Designing an antibody Fv against a Clostridium IrrE N-terminal-like domain

A phenylalanine closes the target sequence, at the end of a stretch rich in leucine and isoleucine. The target is an IrrE N-terminal-like domain-containing protein from Clostridium, possibly just one domain of it, and the binder is an antibody Fv. All structures and binding effects here come from computation, not measurement.

Target: MNIKQEKRARNWAYEKLIGIVELINAYKKGVQDKHELADYLGVTEVFLEEAISYYHSKYGVNYRIDNYVVYFDPLAILEIF

Starting design: VH: QVQLQQSGAELVKPGASVKLSCKASGYTFTDHPIYWVKQRPGQGLEWIGEIDPKNGKANFNEKFKSKATLTVDKSSSTAYMQLSSLTSEDSAVYYCTRPGINDYWGQGTLVTVSA VL: DIQMTQSPASLSVSVGETVTITCRASENIQYYLAWYQQKQGKSPQLLVYAAMILADGVPSRFSGSGSGTQYSLKINSLQSEDFGSYYCQHKTRGSSTFGGGTKLEIK

Modelled complex:
Amino acid sequence: MNIKQEKRARNWAYEKLIGIVELINAYKKGVQDKHELADYLGVTEVFLEEAISYYHSKYGVNYRIDNYVVYFDPLAILEIF
Amino acid sequence: QVQLQQSGAELVKPGASVKLSCKASGYTFTDHPIYWVKQRPGQGLEWIGEIDPKNGKANFNEKFKSKATLTVDKSSSTAYMQLSSLTSEDSAVYYCTRPGINDYWGQGTLVTVSA
Amino acid sequence: DIQMTQSPASLSVSVGETVTITCRASENIQYYLAWYQQKQGKSPQLLVYAAMILADGVPSRFSGSGSGTQYSLKINSLQSEDFGSYYCQHKTRGSSTFGGGTKLEIK
């Protein structure tokens, strides 16, 4: 597997294991810090950090879905009521 | 279309009470809190408090805890604010607002406290 | 209660200039900050929510920035319709605080 295919597989894994909707679901359940979030998602903190960095490069500073905003650096999930 | 329609201007005497209304339409009333905001002439905005229409629970800025009482009537989609023991410091425009991705503000109610 | 310290209290500037207004919160407010414009005799109108996101219909010359306790509103290439008062607001469920306001006046 070449470097390009390895990056695509890794990016696929980020989206498969750490969906933005699952970040929002963790927020709804009161998950507050990176350690808790990694535990909730069933991943290492390092993998979580890499996934957030991937999303930051993909979407920029923030991503809006419905009444939620996800900031990627530092990670924050806001509910707009 | 979301609208917050506020009651008309009030001219009241010191020591009296006044009850302001804010009728909401165009959205599900129980899905959003209602905020109340004070603005004295030529001055800035002050948050008075909020009420959750779902359960009637209110939270207040400490400055207004003994001055304001917030209630709702779910059947008419109307929020109310009662101001008690009025003084000249209570002369202001009072807004109701519904926060959200789209903020909605009522047109304001002028309260004038005059002997 | 969270305190919001807004500065400057007033500015006198010309059309075409760039303006920055700042708000400092007494504690981390995690992007729960909005910016409003108020014209004389009118209700406030939302410009920015969630610190950086423009409300619908707001011109791109407006932008919000910041995180933690420090937030700013920037107006590039000021237009004549931009004069008025500006307020920041921290808002979450159960709590809100406005900054003291900034009057933006034509020079």

Numbering runs sequentially along each chain and follows no antibody scheme. At the start, heavy-chain Pro33, Tyr35, Pro99 and Gly100 gather around that phenylalanine, target Phe81, while the light chain covers a surface that includes target Tyr71, Leu78 and Ile80. Each round makes one mutation in the working design, the best so far, and is judged against it.

Round 1 makes light-chain Y32R, which in this model appears to leave the binder better at binding. In CDR-L1, tyrosine hydrogen-bonds to target Tyr27 and the Glu79 backbone. Arginine bonds to the Ile77 backbone instead and still rests against Leu78. Its long stem and terminal donors plausibly suit a hydrophobic patch with exposed backbone alongside. The mutation is kept.

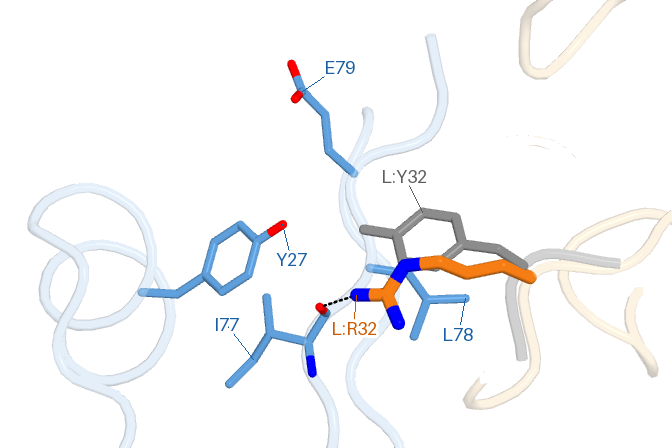
Light-chain Y32R, with the old side chain gray, the new one orange, and target Tyr27, Ile77, Leu78 and Glu79 blue. In every panel, a dashed line is a polar contact in that particular model; the text goes by what most predictions agree on, which may be fewer bonds.

Round 2 assesses light-chain A50M; the predicted verdict is strongly detrimental. This CDR-L2 alanine hydrogen-bonds through its backbone to target Tyr71. With methionine the complex cannot be modelled reliably, so crowding at this close approach is only a guess. Alanine stays.

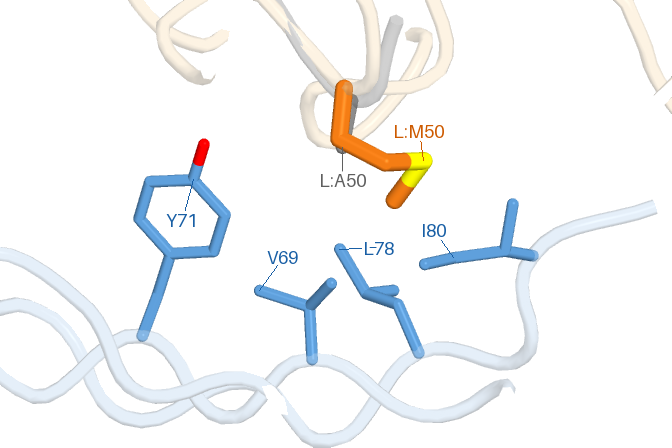
Light-chain A50M with target Val69, Tyr71, Leu78 and Ile80.

If you make light-chain Y31F, as round 3 does, predicted binding goes up. The CDR-L1 ring keeps target Tyr71, Ala76 and Leu78 and adds Pro74. Target Arg64 also exchanges contact with heavy-chain Ile101 for light-chain Ile53. Shedding the hydroxyl probably suits the ring's largely nonpolar surroundings. Phenylalanine is carried forward.

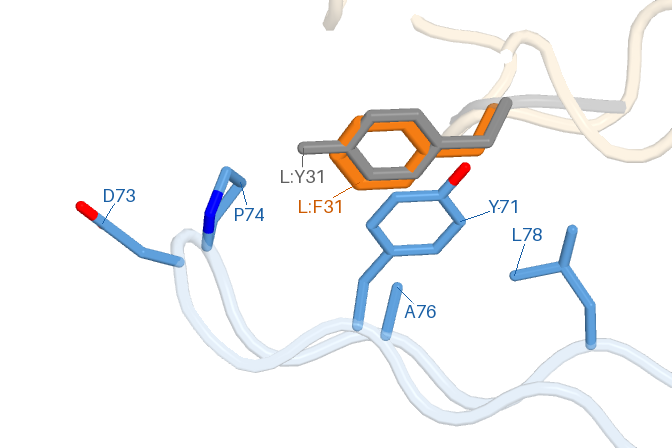
Light-chain Y31F with target Tyr71, Pro74, Ala76 and Leu78.

Round 4, light-chain K91F in CDR-L3, weakens predicted binding. Lysine only grazes target Phe81, and phenylalanine finds no lasting contact. Phe81 also loses its backbone hydrogen bond with heavy-chain Gly100 and its packing with light-chain Arg93, suggesting that the ring disturbs its neighbours without compensation. The mutation is dropped.

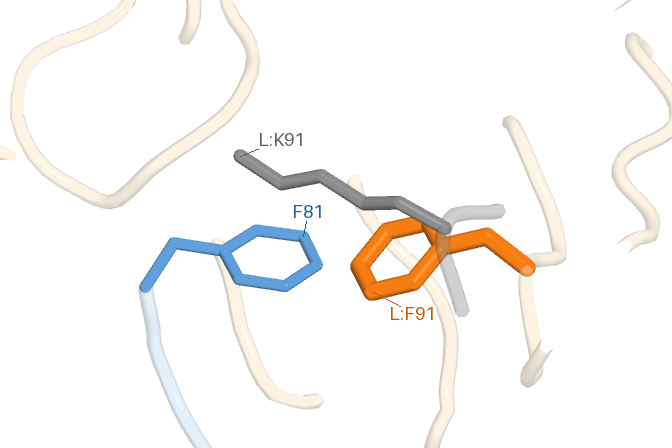
Light-chain K91F with target Phe81.

In round 5, light-chain M52Q appears to leave the modelled binder no better or worse. Both side chains lie against target Tyr71 from CDR-L2, and glutamine adds a hydrogen bond to it through its own backbone. Light-chain Ile53 shifts from target Arg64 to Asn62. These changes seem to balance, and methionine stays.

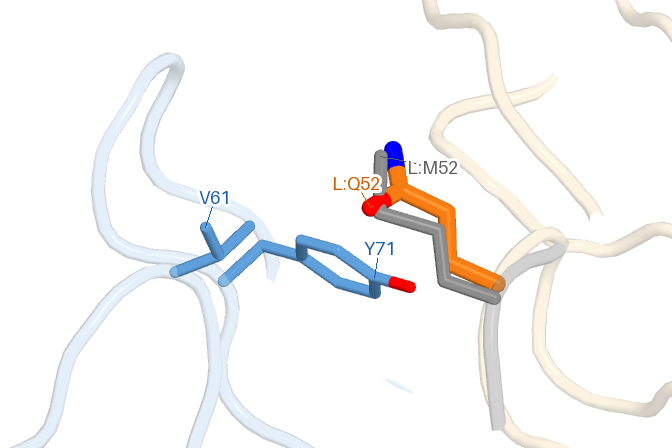
Light-chain M52Q with target Val61 and Tyr71.

Round 6 assesses light-chain M52Y; the computed verdict is detrimental. Tyrosine retains target Tyr71 and also reaches Val61, so the contacts do not explain the loss. A rigid ring may fit less comfortably than flexible methionine or glutamine. The working design is unchanged.

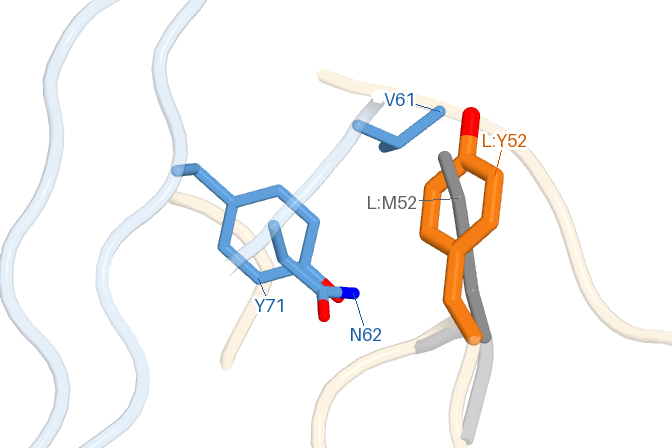
Light-chain M52Y with target Val61, Asn62 and Tyr71.

Make light-chain K91W, as in round 7, and predicted binding rises. Where lysine brushes target Phe81, tryptophan sits against both Ile80 and Phe81. The backbone hydrogen bond with Phe81 passes from heavy-chain Gly100 to Ile101, and light-chain Met52 reaches target Val61. Heavy-chain Pro33 leaves Phe81, and light-chain Arg93 loses its salt bridge to target Glu79. Spanning the hydrophobic tail with a broad indole apparently outweighs those losses. Tryptophan joins the working design.

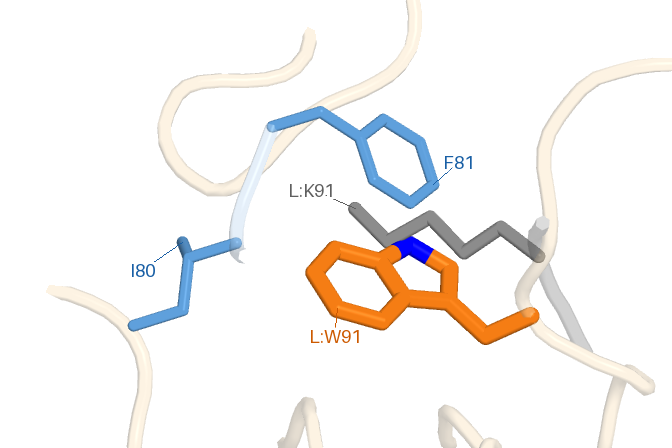
Light-chain K91W with target Ile80 and Phe81.

Round 8, light-chain W91V, weakens modelled binding. Valine touches target Phe81 but not Ile80, which also loses light-chain Tyr49. Heavy-chain Pro33 and Tyr35 close on Phe81, but heavy-chain Ile101 loses its backbone bond there. Valine seems too short to span the tail, and tryptophan stays.

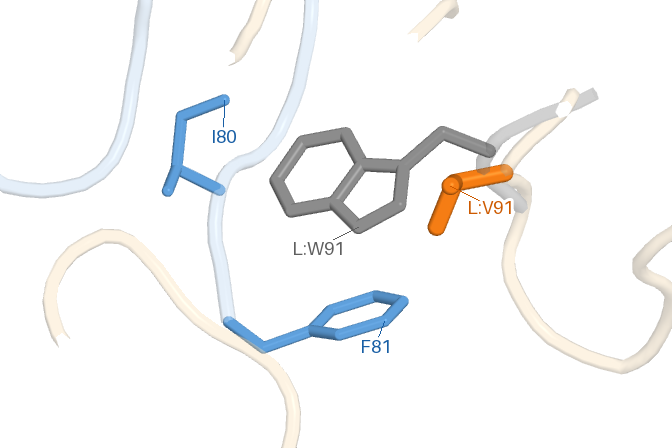
Light-chain W91V with target Ile80 and Phe81.

In round 9, light-chain Y49E appears to leave the modelled binder much worse at binding. This framework position contacts target Ile80 either way. However, target Phe81 loses heavy-chain Pro99 and light-chain Trp91 and Arg93 while gaining heavy-chain Pro33, and Trp91 picks up target Leu78. Replacing a ring with a charge beside Ile80 may unsettle the whole tail. Tyrosine is retained.

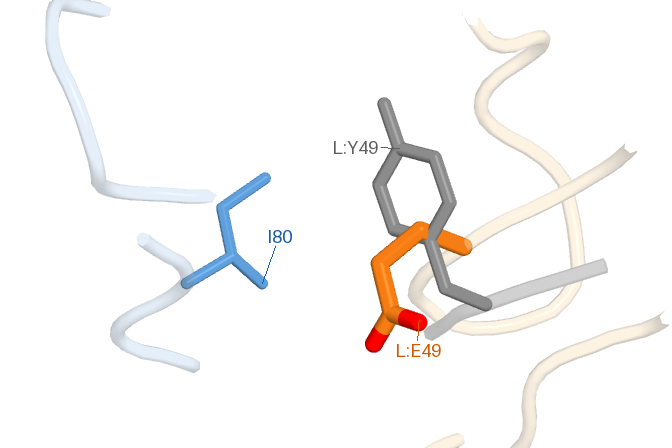
Light-chain Y49E with target Ile80.

Round 10 assesses light-chain T92M; the predicted verdict is inconsequential. Both residues merely skim target Phe81 from CDR-L3, so the longer side chain seems to find nothing further to hold. Threonine stays.

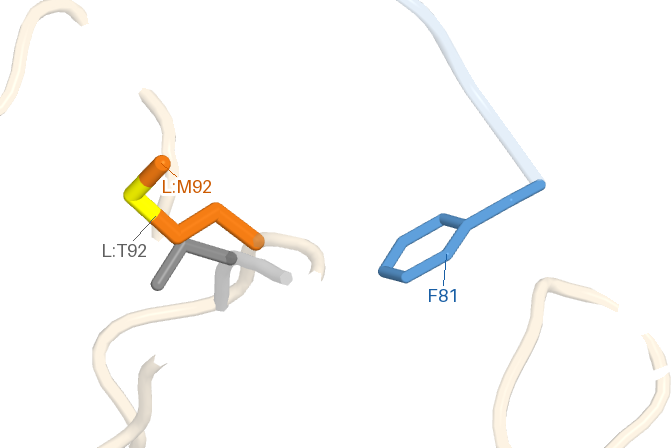
Light-chain T92M with target Phe81.

If you make light-chain W91Y in round 11, predicted binding falls sharply. Tyrosine keeps target Phe81 but loses Ile80. Phe81 gains light-chain Leu46 and Tyr49 while losing light-chain Arg93 and the backbone bond with heavy-chain Ile101, and light-chain Met52 leaves target Val61. Together with round 4, this suggests that aromatic character is not enough and the indole's size and shape matter. Tryptophan remains.

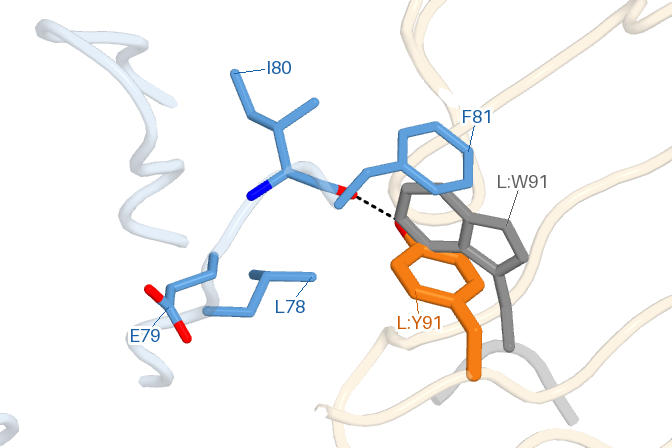
Light-chain W91Y with target Leu78, Glu79, Ile80 and Phe81.

Round 12, light-chain T92V, leaves predicted binding about as it is. Exchanging the hydroxyl for a methyl preserves the same glancing contact with target Phe81, consistent with a peripheral position. The mutation is not adopted.

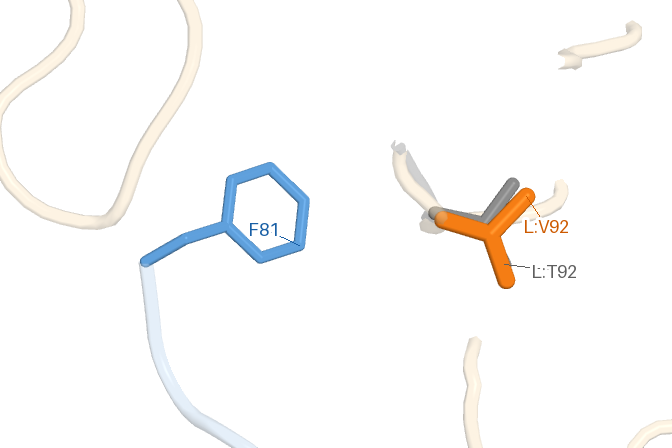
Light-chain T92V with target Phe81.

In round 13, light-chain R32I appears to leave the binder far worse in this model. Arginine engages the target's Ile77 backbone and Leu78, whereas isoleucine yields no trustworthy bound structure. Its side chain cannot donate a hydrogen bond, but that explanation remains tentative. Arginine stays.

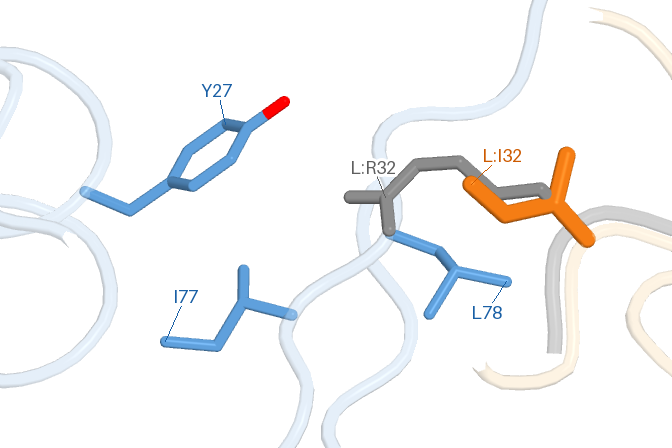
Light-chain R32I with target Tyr27, Ile77 and Leu78.

Round 14 assesses light-chain R32P; the computed verdict is detrimental. Proline still meets target Leu78 but lacks the bond to the Ile77 backbone, suggesting that packing alone cannot replace arginine. The mutation is discarded.

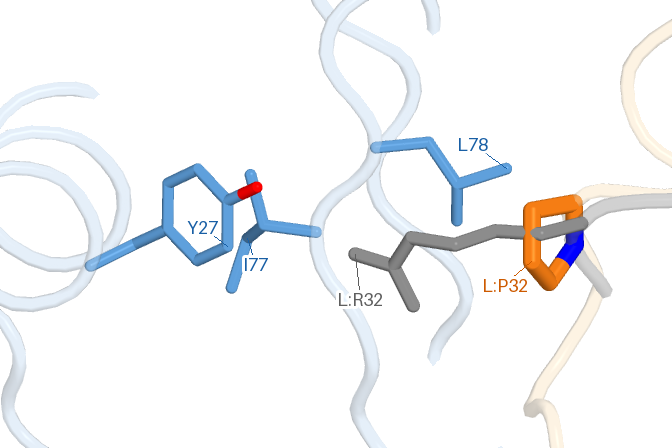
Light-chain R32P with target Tyr27, Ile77 and Leu78.

Make heavy-chain Y35R, as in round 15, and predicted binding drops steeply. Either residue makes only marginal contact with target Phe81 from CDR-H1. Yet heavy-chain Ile101 loses its backbone bond with Phe81, and light-chain Met52 loses target Val61. The effect looks indirect, perhaps from placing a charge near where the two antibody chains meet. Tyrosine stays.

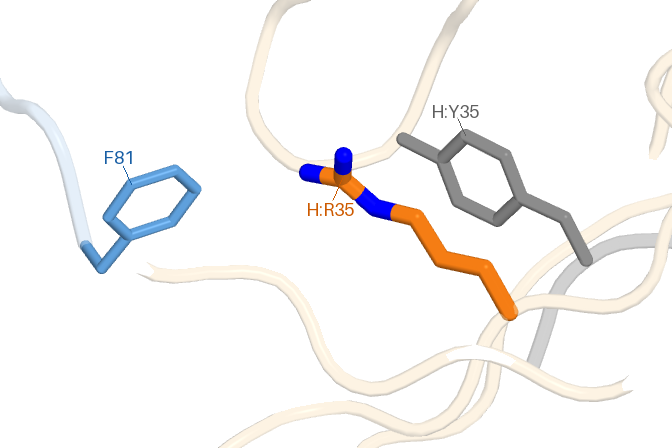
Heavy-chain Y35R with target Phe81.

Round 16, light-chain R93S in CDR-L3, greatly weakens predicted binding. Arginine lies against target Phe81, while serine holds no consistent contact, and the heavy-chain Ile101 backbone bond disappears too. The salt bridge to target Glu79 is already absent from the working design, so the likelier cause is lost cover over Phe81. Arginine is retained.

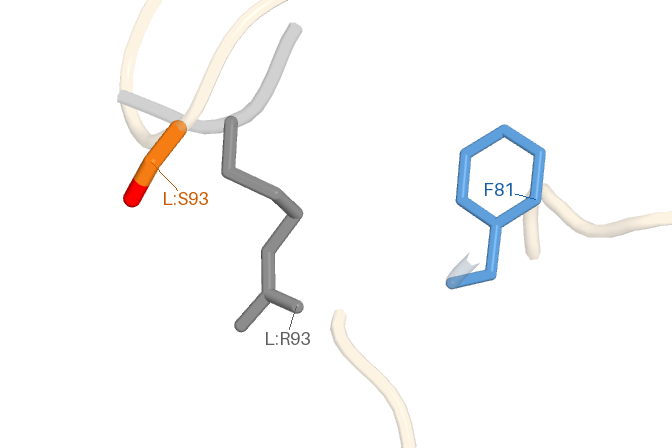
Light-chain R93S with target Phe81.

In round 17, light-chain R32N appears to leave the modelled binder much worse at binding. Asparagine keeps target Leu78 but misses the Ile77 backbone, probably because its donor group lacks the reach. The contacts do not show why it fares worse than proline. The working design stands.

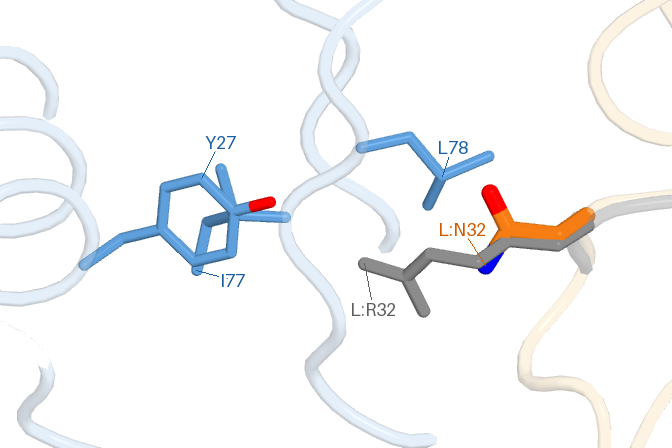
Light-chain R32N with target Tyr27, Ile77 and Leu78.

Round 18 assesses light-chain M52Q again, now alongside light-chain Trp91; the predicted verdict is inconsequential. Glutamine stays against target Tyr71 and gains a hydrogen bond to it through its own backbone, but gives up Val61. The trade seems even, and methionine remains.

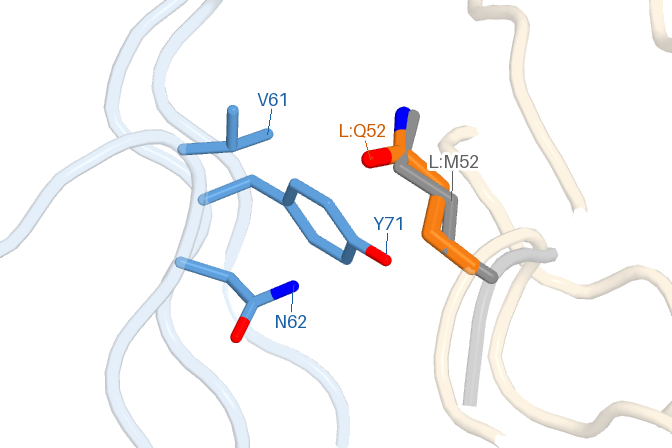
Light-chain M52Q with target Val61, Asn62 and Tyr71.

The best design overall comes from round 7 and carries light-chain Y31F, Y32R and K91W with an unchanged heavy chain. It is predicted to bind far better than the start, and its interface is modelled with confidence.

Final design: VH: QVQLQQSGAELVKPGASVKLSCKASGYTFTDHPIYWVKQRPGQGLEWIGEIDPKNGKANFNEKFKSKATLTVDKSSSTAYMQLSSLTSEDSAVYYCTRPGINDYWGQGTLVTVSA VL: DIQMTQSPASLSVSVGETVTITCRASENIQFRLAWYQQKQGKSPQLLVYAAMILADGVPSRFSGSGSGTQYSLKINSLQSEDFGSYYCQHWTRGSSTFGGGTKLEIK

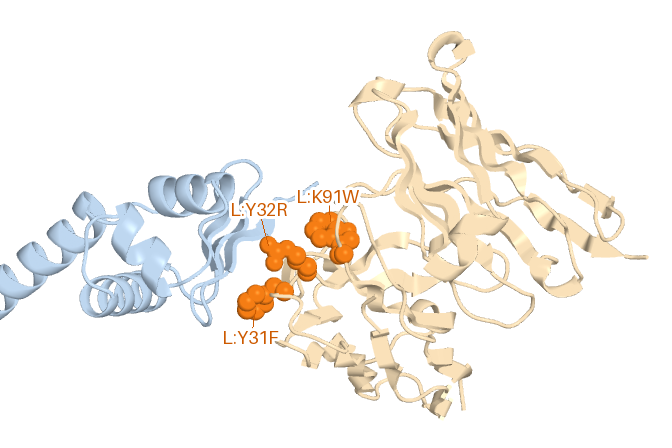
The whole final complex, with the target pale blue, the binder pale orange and the side chains that differ from the start as orange spheres.

The predictions favor a binder that encloses target Ile80 and Phe81. Tryptophan at light-chain position 91 spans both, supported by aromatic light-chain Tyr49 on Ile80 and by the long side chain of light-chain Arg93 on Phe81. Heavy-chain Pro99 adds packing, and heavy-chain Ile101 bonds to the Phe81 backbone. Along the adjoining surface, they favor a nonpolar ring at light-chain position 31, a long donor such as arginine at 32 to reach the target's Ile77 backbone, and small alanine over methionine at 50.

In the light chain, position 92 tolerates methionine or valine and position 52 tolerates glutamine, without predicted gain. The predictions argue against single rings or valine at 91, shorter replacements for arginine at 32 and 93, glutamate at 49 and tyrosine at 52. They also favor keeping tyrosine over arginine at heavy-chain position 35, despite its slight direct contact with the target.